User: Which surface of the Sel1 repeat-containing protein from Haloactinospora alba does this antibody Fv cover?

Target sequence: MTINATQCGHTLTMHIPHNHSPEQSPEPEVEQLYTAANAGGTDAMVSLGLLLGEQDRPTEAEHWWQAAARGGDPAAACNLGNLLHTRGRPKEAEHWLQLAADQGYA

Starting Fv: VH: EVQLQQSGAELVRPGASVKLSCKASGYTFTRVVMHWVKQTPVHGLEWIGAISLYRGSKVYNQKFKGKATLTADISSTTAYMELRSLTSEDSAVYFCISKKTFSPIDYWGQGTTLTVSS VL: DIVMTQSPSSLAVSAGEKVTLSCKSSQSFLYSNSKNNYLAWYQQKPGLSPTLLIYWASKRYSGVPDRFTGSGSGTDFTLTITSVQAEDLAVYYCKQSLNLTTFGGGTKLEIK

Co-folded model of the target and the binder:
């Protein structure tokens, strides 16, 4: 199975402001993501996984994406599958990518 | 292919600050993370922190918070590391390392030698 | 925090000999699962930057001679050089990338 690791990442955008002044703190938006993800918000779980991946924290990203994917979120399943594939776990990746594809996700 | 070009050797006095740079080339349309590593004979390779060349988010080894400040110019794919309040313990070779997010493949710069001496 | 311990710290061997370098992780049983395959080996020749030899514990990077073999799982990993060449004089480092990065202390290999 050939899987483009950037496909799911390009369809999921982190909502961290990039054009704010240099002194605007990113902590409140990060805290909001953790609060929402801990409360079960799957959109927040997906966004938090993207942030953690950008920080080279893939095992933490996997945790949040697995939680959202087990809850049925197809974007999380796609991101989880790409993470697993890129990190040398292709059979596990195939499972999640098939679930995302079955829901019409790229 | 990916290449990292680091700024040249530095000789600085104790108490000063220095800003080291690392320019990446050969990446296109990808998410890149730039890591910084300190090398000394006593401690070997020590990870300092990382900064995204995609969105500028950063993470530090707790040991180096307060010593190192990472910044980036995303449009030129250049990462910077400022070291402050220099002492002889900061004398080292500093490497930058780039990798695509989640990738096991990384690329190392040529190293910058920093000498802190009175 | 993950502690990576390499042994021996140095050794000297004759060309053609087989050497085995050890890298051990201090982390919990989470490293004994498939996640522990996020281990890499690097070669640093004198005066040069480290270069990648092995990733995912056992995968040779492009261009690396087949005399270099990575193996192991869990907390114990090895780099084996089956017939050491003069150009293998280097310090060898292991590195974990489960989250962030931690290096081992290195093993210096000398050729008699």
């Amino acid at each position: 199975m050939t899987i483009n690791a950037t496909q799911c990442g390009h369809t999921l955008t982190m909502h961290i402001p990039h054009n704010h002044s240099p002194e605007q703190s990113p902590e409140p938006e990060v805290e909001q993501l953790y609060t929402a993800a801990n409360a079960g918000g799957t959109d927040a779980m997906v966004s938090l996984g993207l942030l953690l991946g950008e920080q080279d924290r893939p095992t933490e990203a996997e945790h949040w994406w697995q939680a959202a994917a087990r809850g049925g979120d197809p974007a999380a399943a796609c991101n989880l599958g790409n993470l697993l594939h890129t990190r040398g776990r292709p059979k596990e990746a195939e499972h999640w990518l098939q679930l995302a594809a079955d829901q019409g996700y790229a | 292919e990916v290449q990292l070009q680091q700024s040249g050797a530095e000789l600085v006095r104790p108490g000063a600050s220095v800003k080291l740079s690392c320019k990446a080339s050969g990446y296109t349309f990808t998410r890149v993370v730039m890591h910084w590593v300190k090398q000394t004979p006593v401690h070997g390779l020590e990870w300092i922190g990382a900064i995204s060349l995609y969105r500028g988010s950063k993470v530090y080894n707790q040991k180096f918070k307060g010593k190192a400040t990472l910044t980036a110019d995303i449009s030129s794919t250049t990462a910077y590391m400022e070291l402050r309040s220099l002492t002889s313990e900061d004398s080292a070779v500093y490497f930058c390392i780039s990798k695509k997010t989640f990738s096991p493949i990384d690329y190392w710069g040529q190293g910058t030698t920093l000498t802190v001496s009175s | 925090d993950i502690v990576m311990t390499q042994s021996p710290s140095s050794l000297a061997v004759s060309a053609g000999e087989k050497v085995t370098l050890s890298c051990k992780s201090s982390q919990s049983f989470l490293y004994s699962n498939s996640k522990n395959n996020y281990l890499a080996w690097y070669q640093q020749k004198p005066g040069l930057s480290p270069t990648l030899l092995i990733y995912w514990a056992s995968k040779r990077y492009s261009g690396v001679p087949d005399r270099f073999t990575g193996s192991g799982s869990g907390t114990d990993f090895t780099l084996t050089i089956t017939s050491v060449q003069a150009e293998d004089l280097a310090v060898y480092y292991c590195k974990q990338s489960l989250n962030l990065t931690t290096f081992g202390g290195g093993t210096k290999l000398e050729i008699k």

Reply: A mostly helical patch, from G53 to E60 and across W65, L83, T86, R87 and G88, mixing charged and hydrophobic side chains. All structures and binding outcomes here are predictions, with no experiment behind them. Numbering is sequential along each chain; binder residues are marked heavy or light, and the rest are the target's. Each candidate is built on the incumbent, the best design so far.

User: Summarise what light N33D does to binding.

Reply: Predicted binding is enhanced, making this the incumbent. Neither asparagine nor aspartate at this CDR-L1 position touches the target steadily, so contacts don't explain the gain.

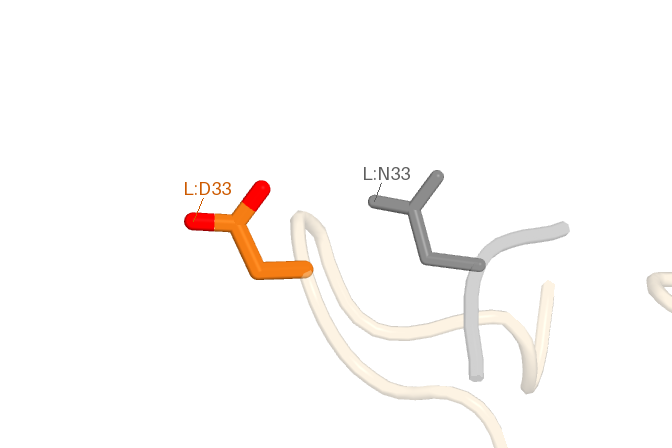
Light N33D, overlaid on the new pose, with the old side chain gray and the new orange; target residues, blue in these close-ups, are too distant to appear. Only one of the repeated predictions is pictured each time, with dashes for its possible hydrogen bonds; the discussion ignores those that don't recur across predictions.

User: Would heavy R31I + light L100Y be a stronger or weaker candidate?

Reply: Much weaker, by prediction, with no reliable pose. Heavy R31 in CDR-H1 only grazes G9, while light L100 in CDR-L3 rests against R57. A bulkier tyrosine may not fit there, but either change could be responsible.

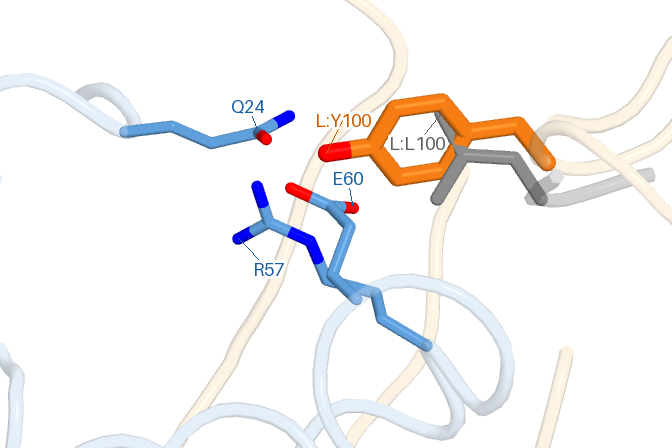
Light L100Y, overlaid on the earlier pose, with target Q24, R57 and E60.

User: If heavy T101F is made, is the binder stronger or weaker?

Reply: Stronger in the model, and it becomes the incumbent. The CDR-H3 threonine lies against G53; phenylalanine meets E54 instead, plausibly covering that side chain's nonpolar stem. Heavy S57 also settles against E54, and heavy K99 against D56.

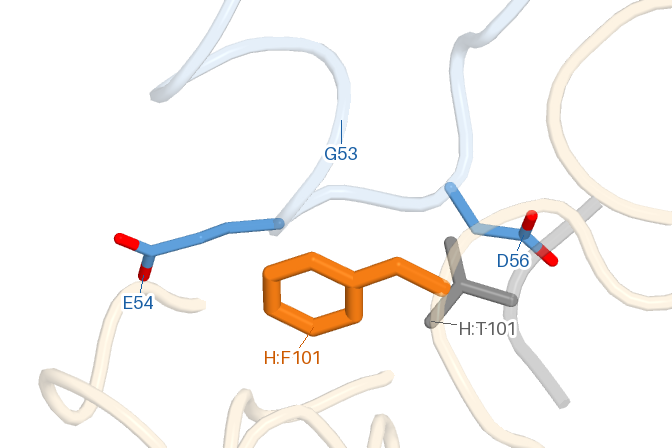
Heavy T101F with target G53, E54 and D56.

User: Is heavy S52N + light T101I likely to strengthen binding?

Reply: No, it is predicted to weaken it greatly. Heavy S52 in CDR-H2 nestles against E54 and hydrogen-bonds to it, whereas asparagine hardly reaches it. Light position 101 in CDR-L3 loses its faint contact with D56. The pose shifts, and heavy S57 releases E54 and Q55. The two changes' effects can't be separated.

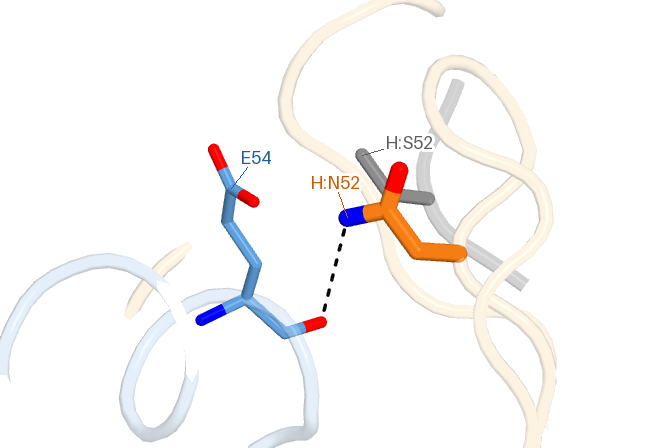
Heavy S52N with target E54.

User: Does light T101L reduce the hold on the target?

Reply: Yes, the predicted hold falls sharply, and no convincing pose remains. The threonine only brushes D56, so perhaps a larger, hydrophobic side chain disturbs the loop or sits poorly near that charge.

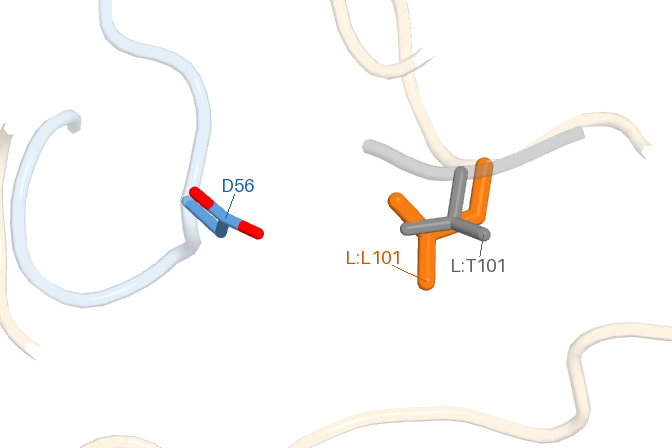
Light T101L, overlaid on the earlier pose, with target D56.

User: Does the heavy R31D variant lose affinity?

Reply: Yes, much of its computed affinity, along with any dependable pose. The arginine merely skims L12, which explains little. Its positive charge may suit this acid-rich target.

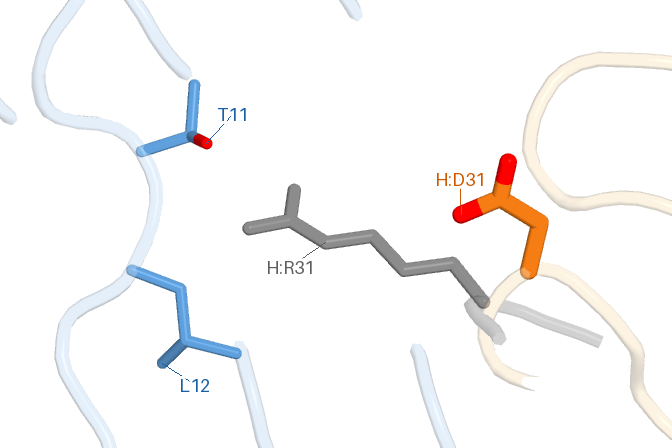
Heavy R31D, overlaid on the earlier pose, with target T11 and L12.

User: Summarise the consequence of light Y31W.

Reply: Predicted binding is reduced. This CDR-L1 tyrosine lies against T59 and R89; tryptophan keeps T59 but trades R89 for E62. Heavy R31 gains a hydrogen bond to T13 and the light L98 backbone one to R87, while light N99 stops packing against E60. The smaller ring seems to fit better.

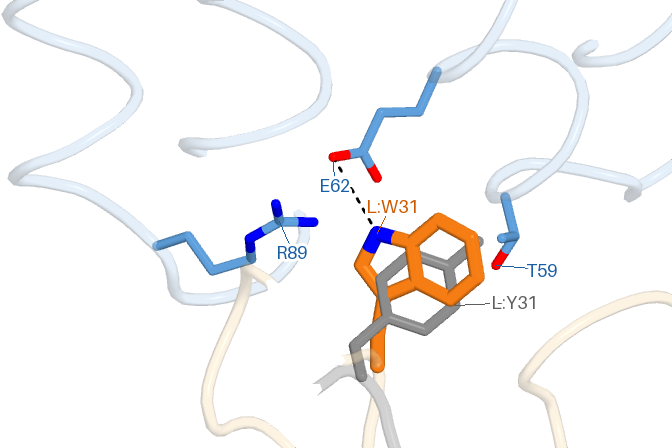
Light Y31W with target T59, E62 and R89.

User: Would heavy R31Y be stronger or weaker?

Reply: Far weaker, the prediction suggests. The light touch on L12 gives way to an uncertain pose. Since a neutral ring fares badly too, losing arginine probably matters more than adding an acid.

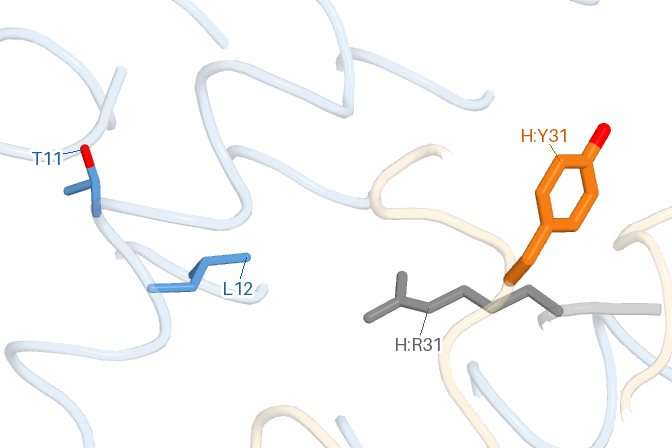
Heavy R31Y, overlaid on the earlier pose, with target T11 and L12.

User: With light S34L, would you call the binder stronger or weaker?

Reply: Weaker, as modelled. The CDR-L1 serine has no lasting target contact, and leucine just grazes R89. It may leave hydrophobic surface exposed for little return.

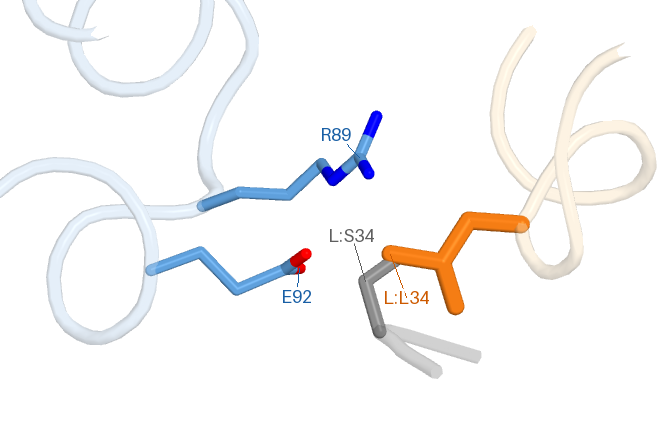
Light S34L, overlaid on the new pose, with target R89 and E92.

User: Is light Y38T likely to strengthen binding?

Reply: No, a large loss is expected, with no trustworthy pose. This CDR-L1 tyrosine leans on R87 and hydrogen-bonds to its backbone. Threonine is probably too short for either job.

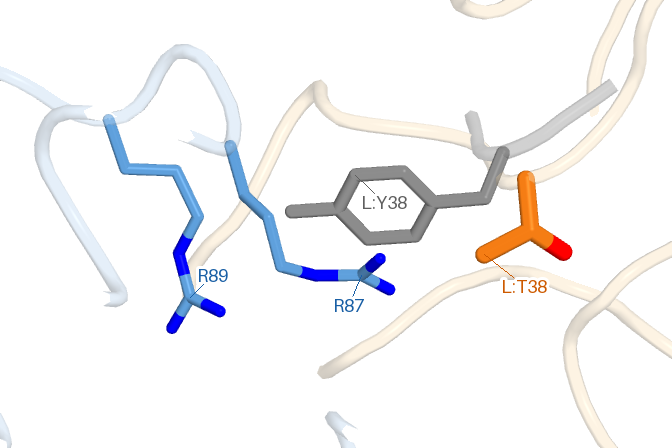
Light Y38T, overlaid on the earlier pose, with target R87 and R89.

User: Does light N99T loosen the hold?

Reply: Yes, severely in the model, which finds no settled pose. The CDR-L3 asparagine fits against R57, T59 and E60 and hydrogen-bonds to the T59 and E60 backbone. Threonine, branched and lacking the amide, presumably can't reproduce that.

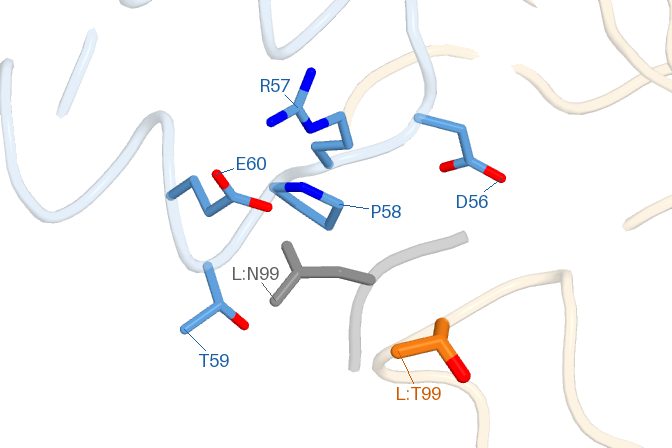
Light N99T, overlaid on the earlier pose, with target D56 through E60.

User: Does heavy S57N + light T101M lose affinity?

Reply: Yes, predicted affinity drops steeply and the pose becomes unreliable. Heavy S57 in CDR-H2 contacts E54 and hydrogen-bonds to Q55; light T101 skims D56. The earlier leucine result casts suspicion on methionine, though this pair doesn't isolate it.

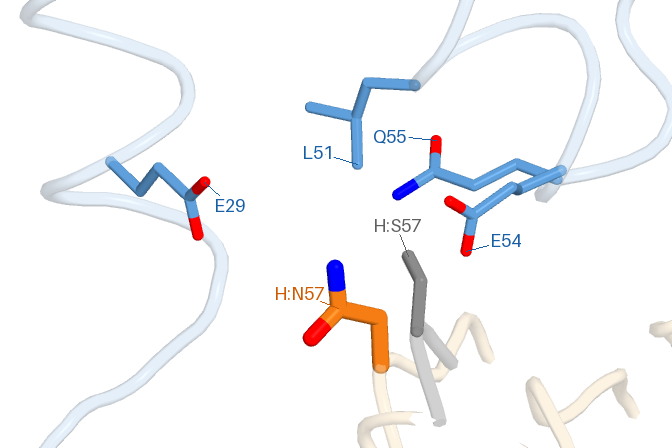
Heavy S57N, overlaid on the earlier pose, with target E29, L51, E54 and Q55.

User: Summarise the effect of light Y38F.

Reply: Predicted binding is greatly reduced, with no credible pose. Phenylalanine keeps the ring that lies on R87 but lacks the hydroxyl, so the hydrogen bond to that residue's backbone appears crucial.

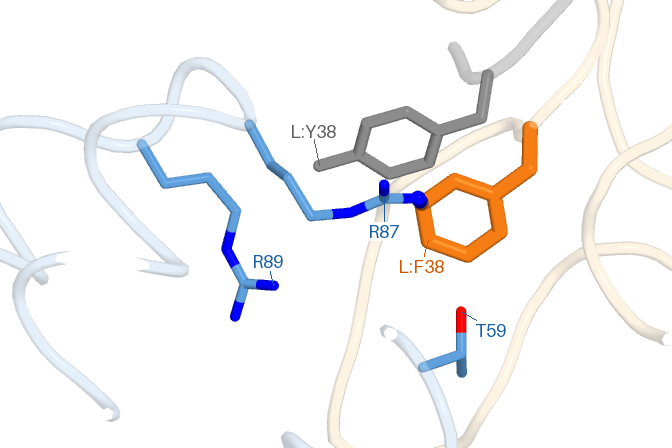
Light Y38F with target T59, R87 and R89.

User: Would heavy H35D + heavy F101K be stronger or weaker?

Reply: Weaker, according to the model. Heavy H35 in CDR-H1 touches and hydrogen-bonds to D56; aspartate does neither, perhaps repelled. Lysine swaps the ring's contact with E54 for a hydrogen bond to the G53 backbone. The pose moves: heavy R55 reaches N4 and A5, heavy S52 and S57 stop packing against E54, and heavy S57 bonds to E54 instead of Q55. Either change could account for the loss.

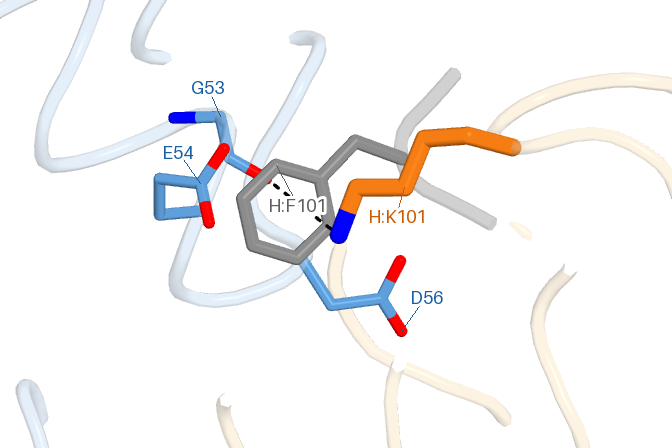
Heavy F101K with target G53, E54 and D56.

User: If heavy S103P + light L98V is made, is the result stronger or weaker?

Reply: Far weaker in prediction, without a clear pose. Heavy S103 in CDR-H3 hardly touches T86, and the light L98 backbone in CDR-L3 hydrogen-bonds to T59. Rigid proline or branched valine might distort its loop; neither is tested alone.

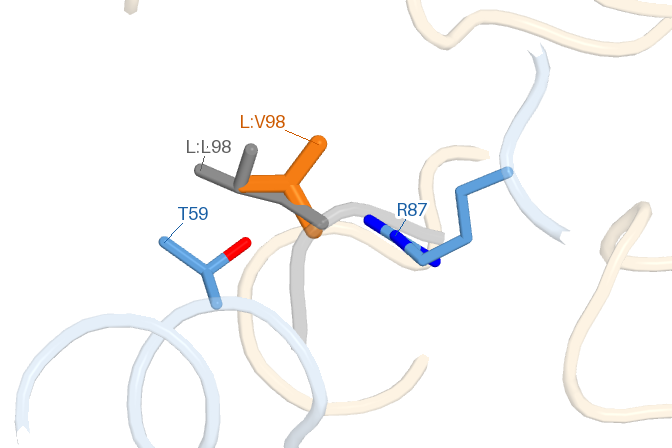
Light L98V, overlaid on the earlier pose, with target T59 and R87.

User: Is heavy S57N + light S97D likely to strengthen binding?

Reply: Yes, it is predicted to, and it becomes the incumbent. Heavy N57 gives up serine's hydrogen bond to Q55 but lies against L51 as well as E54. Light D97 in CDR-L3 keeps the backbone hydrogen bond to R87, despite bringing a like charge near D56. Credit can't be divided, but asparagine is evidently tolerated here, which further implicates light T101M in the earlier loss.

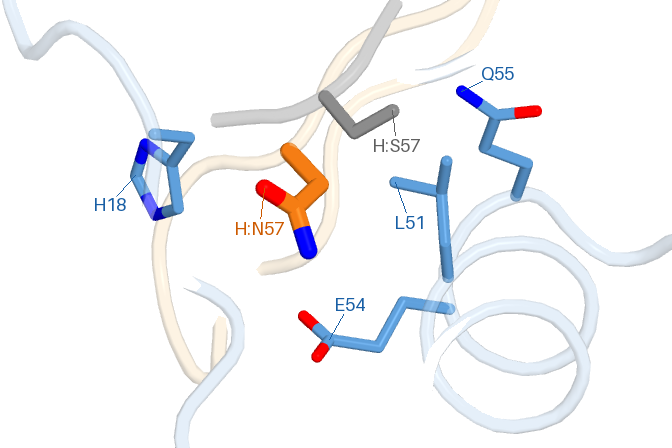
Heavy S57N with target H18, L51, E54 and Q55.

User: Which design is best overall?

Reply: The one carrying light N33D + heavy T101F + heavy S57N + light S97D, predicted to bind far better than the start, with a confidently modelled interface.

Its sequence: VH: EVQLQQSGAELVRPGASVKLSCKASGYTFTRVVMHWVKQTPVHGLEWIGAISLYRGNKVYNQKFKGKATLTADISSTTAYMELRSLTSEDSAVYFCISKKFFSPIDYWGQGTTLTVSS VL: DIVMTQSPSSLAVSAGEKVTLSCKSSQSFLYSDSKNNYLAWYQQKPGLSPTLLIYWASKRYSGVPDRFTGSGSGTDFTLTITSVQAEDLAVYYCKQDLNLTTFGGGTKLEIK

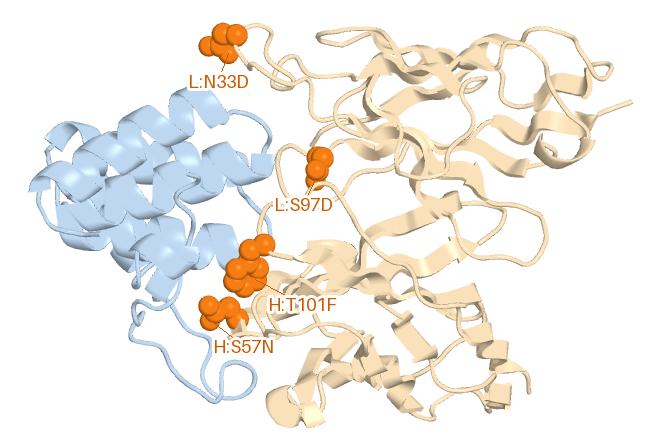
The final complex, target pale blue and binder pale orange, with changed side chains as orange spheres.

User: What does this target want from a binder?

Reply: The predictions favor aromatic rings in CDR-H3: heavy F101 on E54, and heavy F102, never varied, against G53, P58, W65, L83, T86 and R87. Around the acids they favor hydrogen-bonding and positive partners: heavy S52 and R55 for E54, heavy H35 and K99 for D56.

On the light chain, they favor tyrosine with its hydroxyl at 38 for R87, asparagine at 99 for the T59 and E60 backbone, and tyrosine over tryptophan at 31. Light W56 covers R87 and G88, and the backbone of light 97, 98 and 100 supplies further hydrogen bonds.

They disfavor replacing heavy R31, or putting larger hydrophobic side chains at light 101 or 34, even though these positions make little or no contact with the target.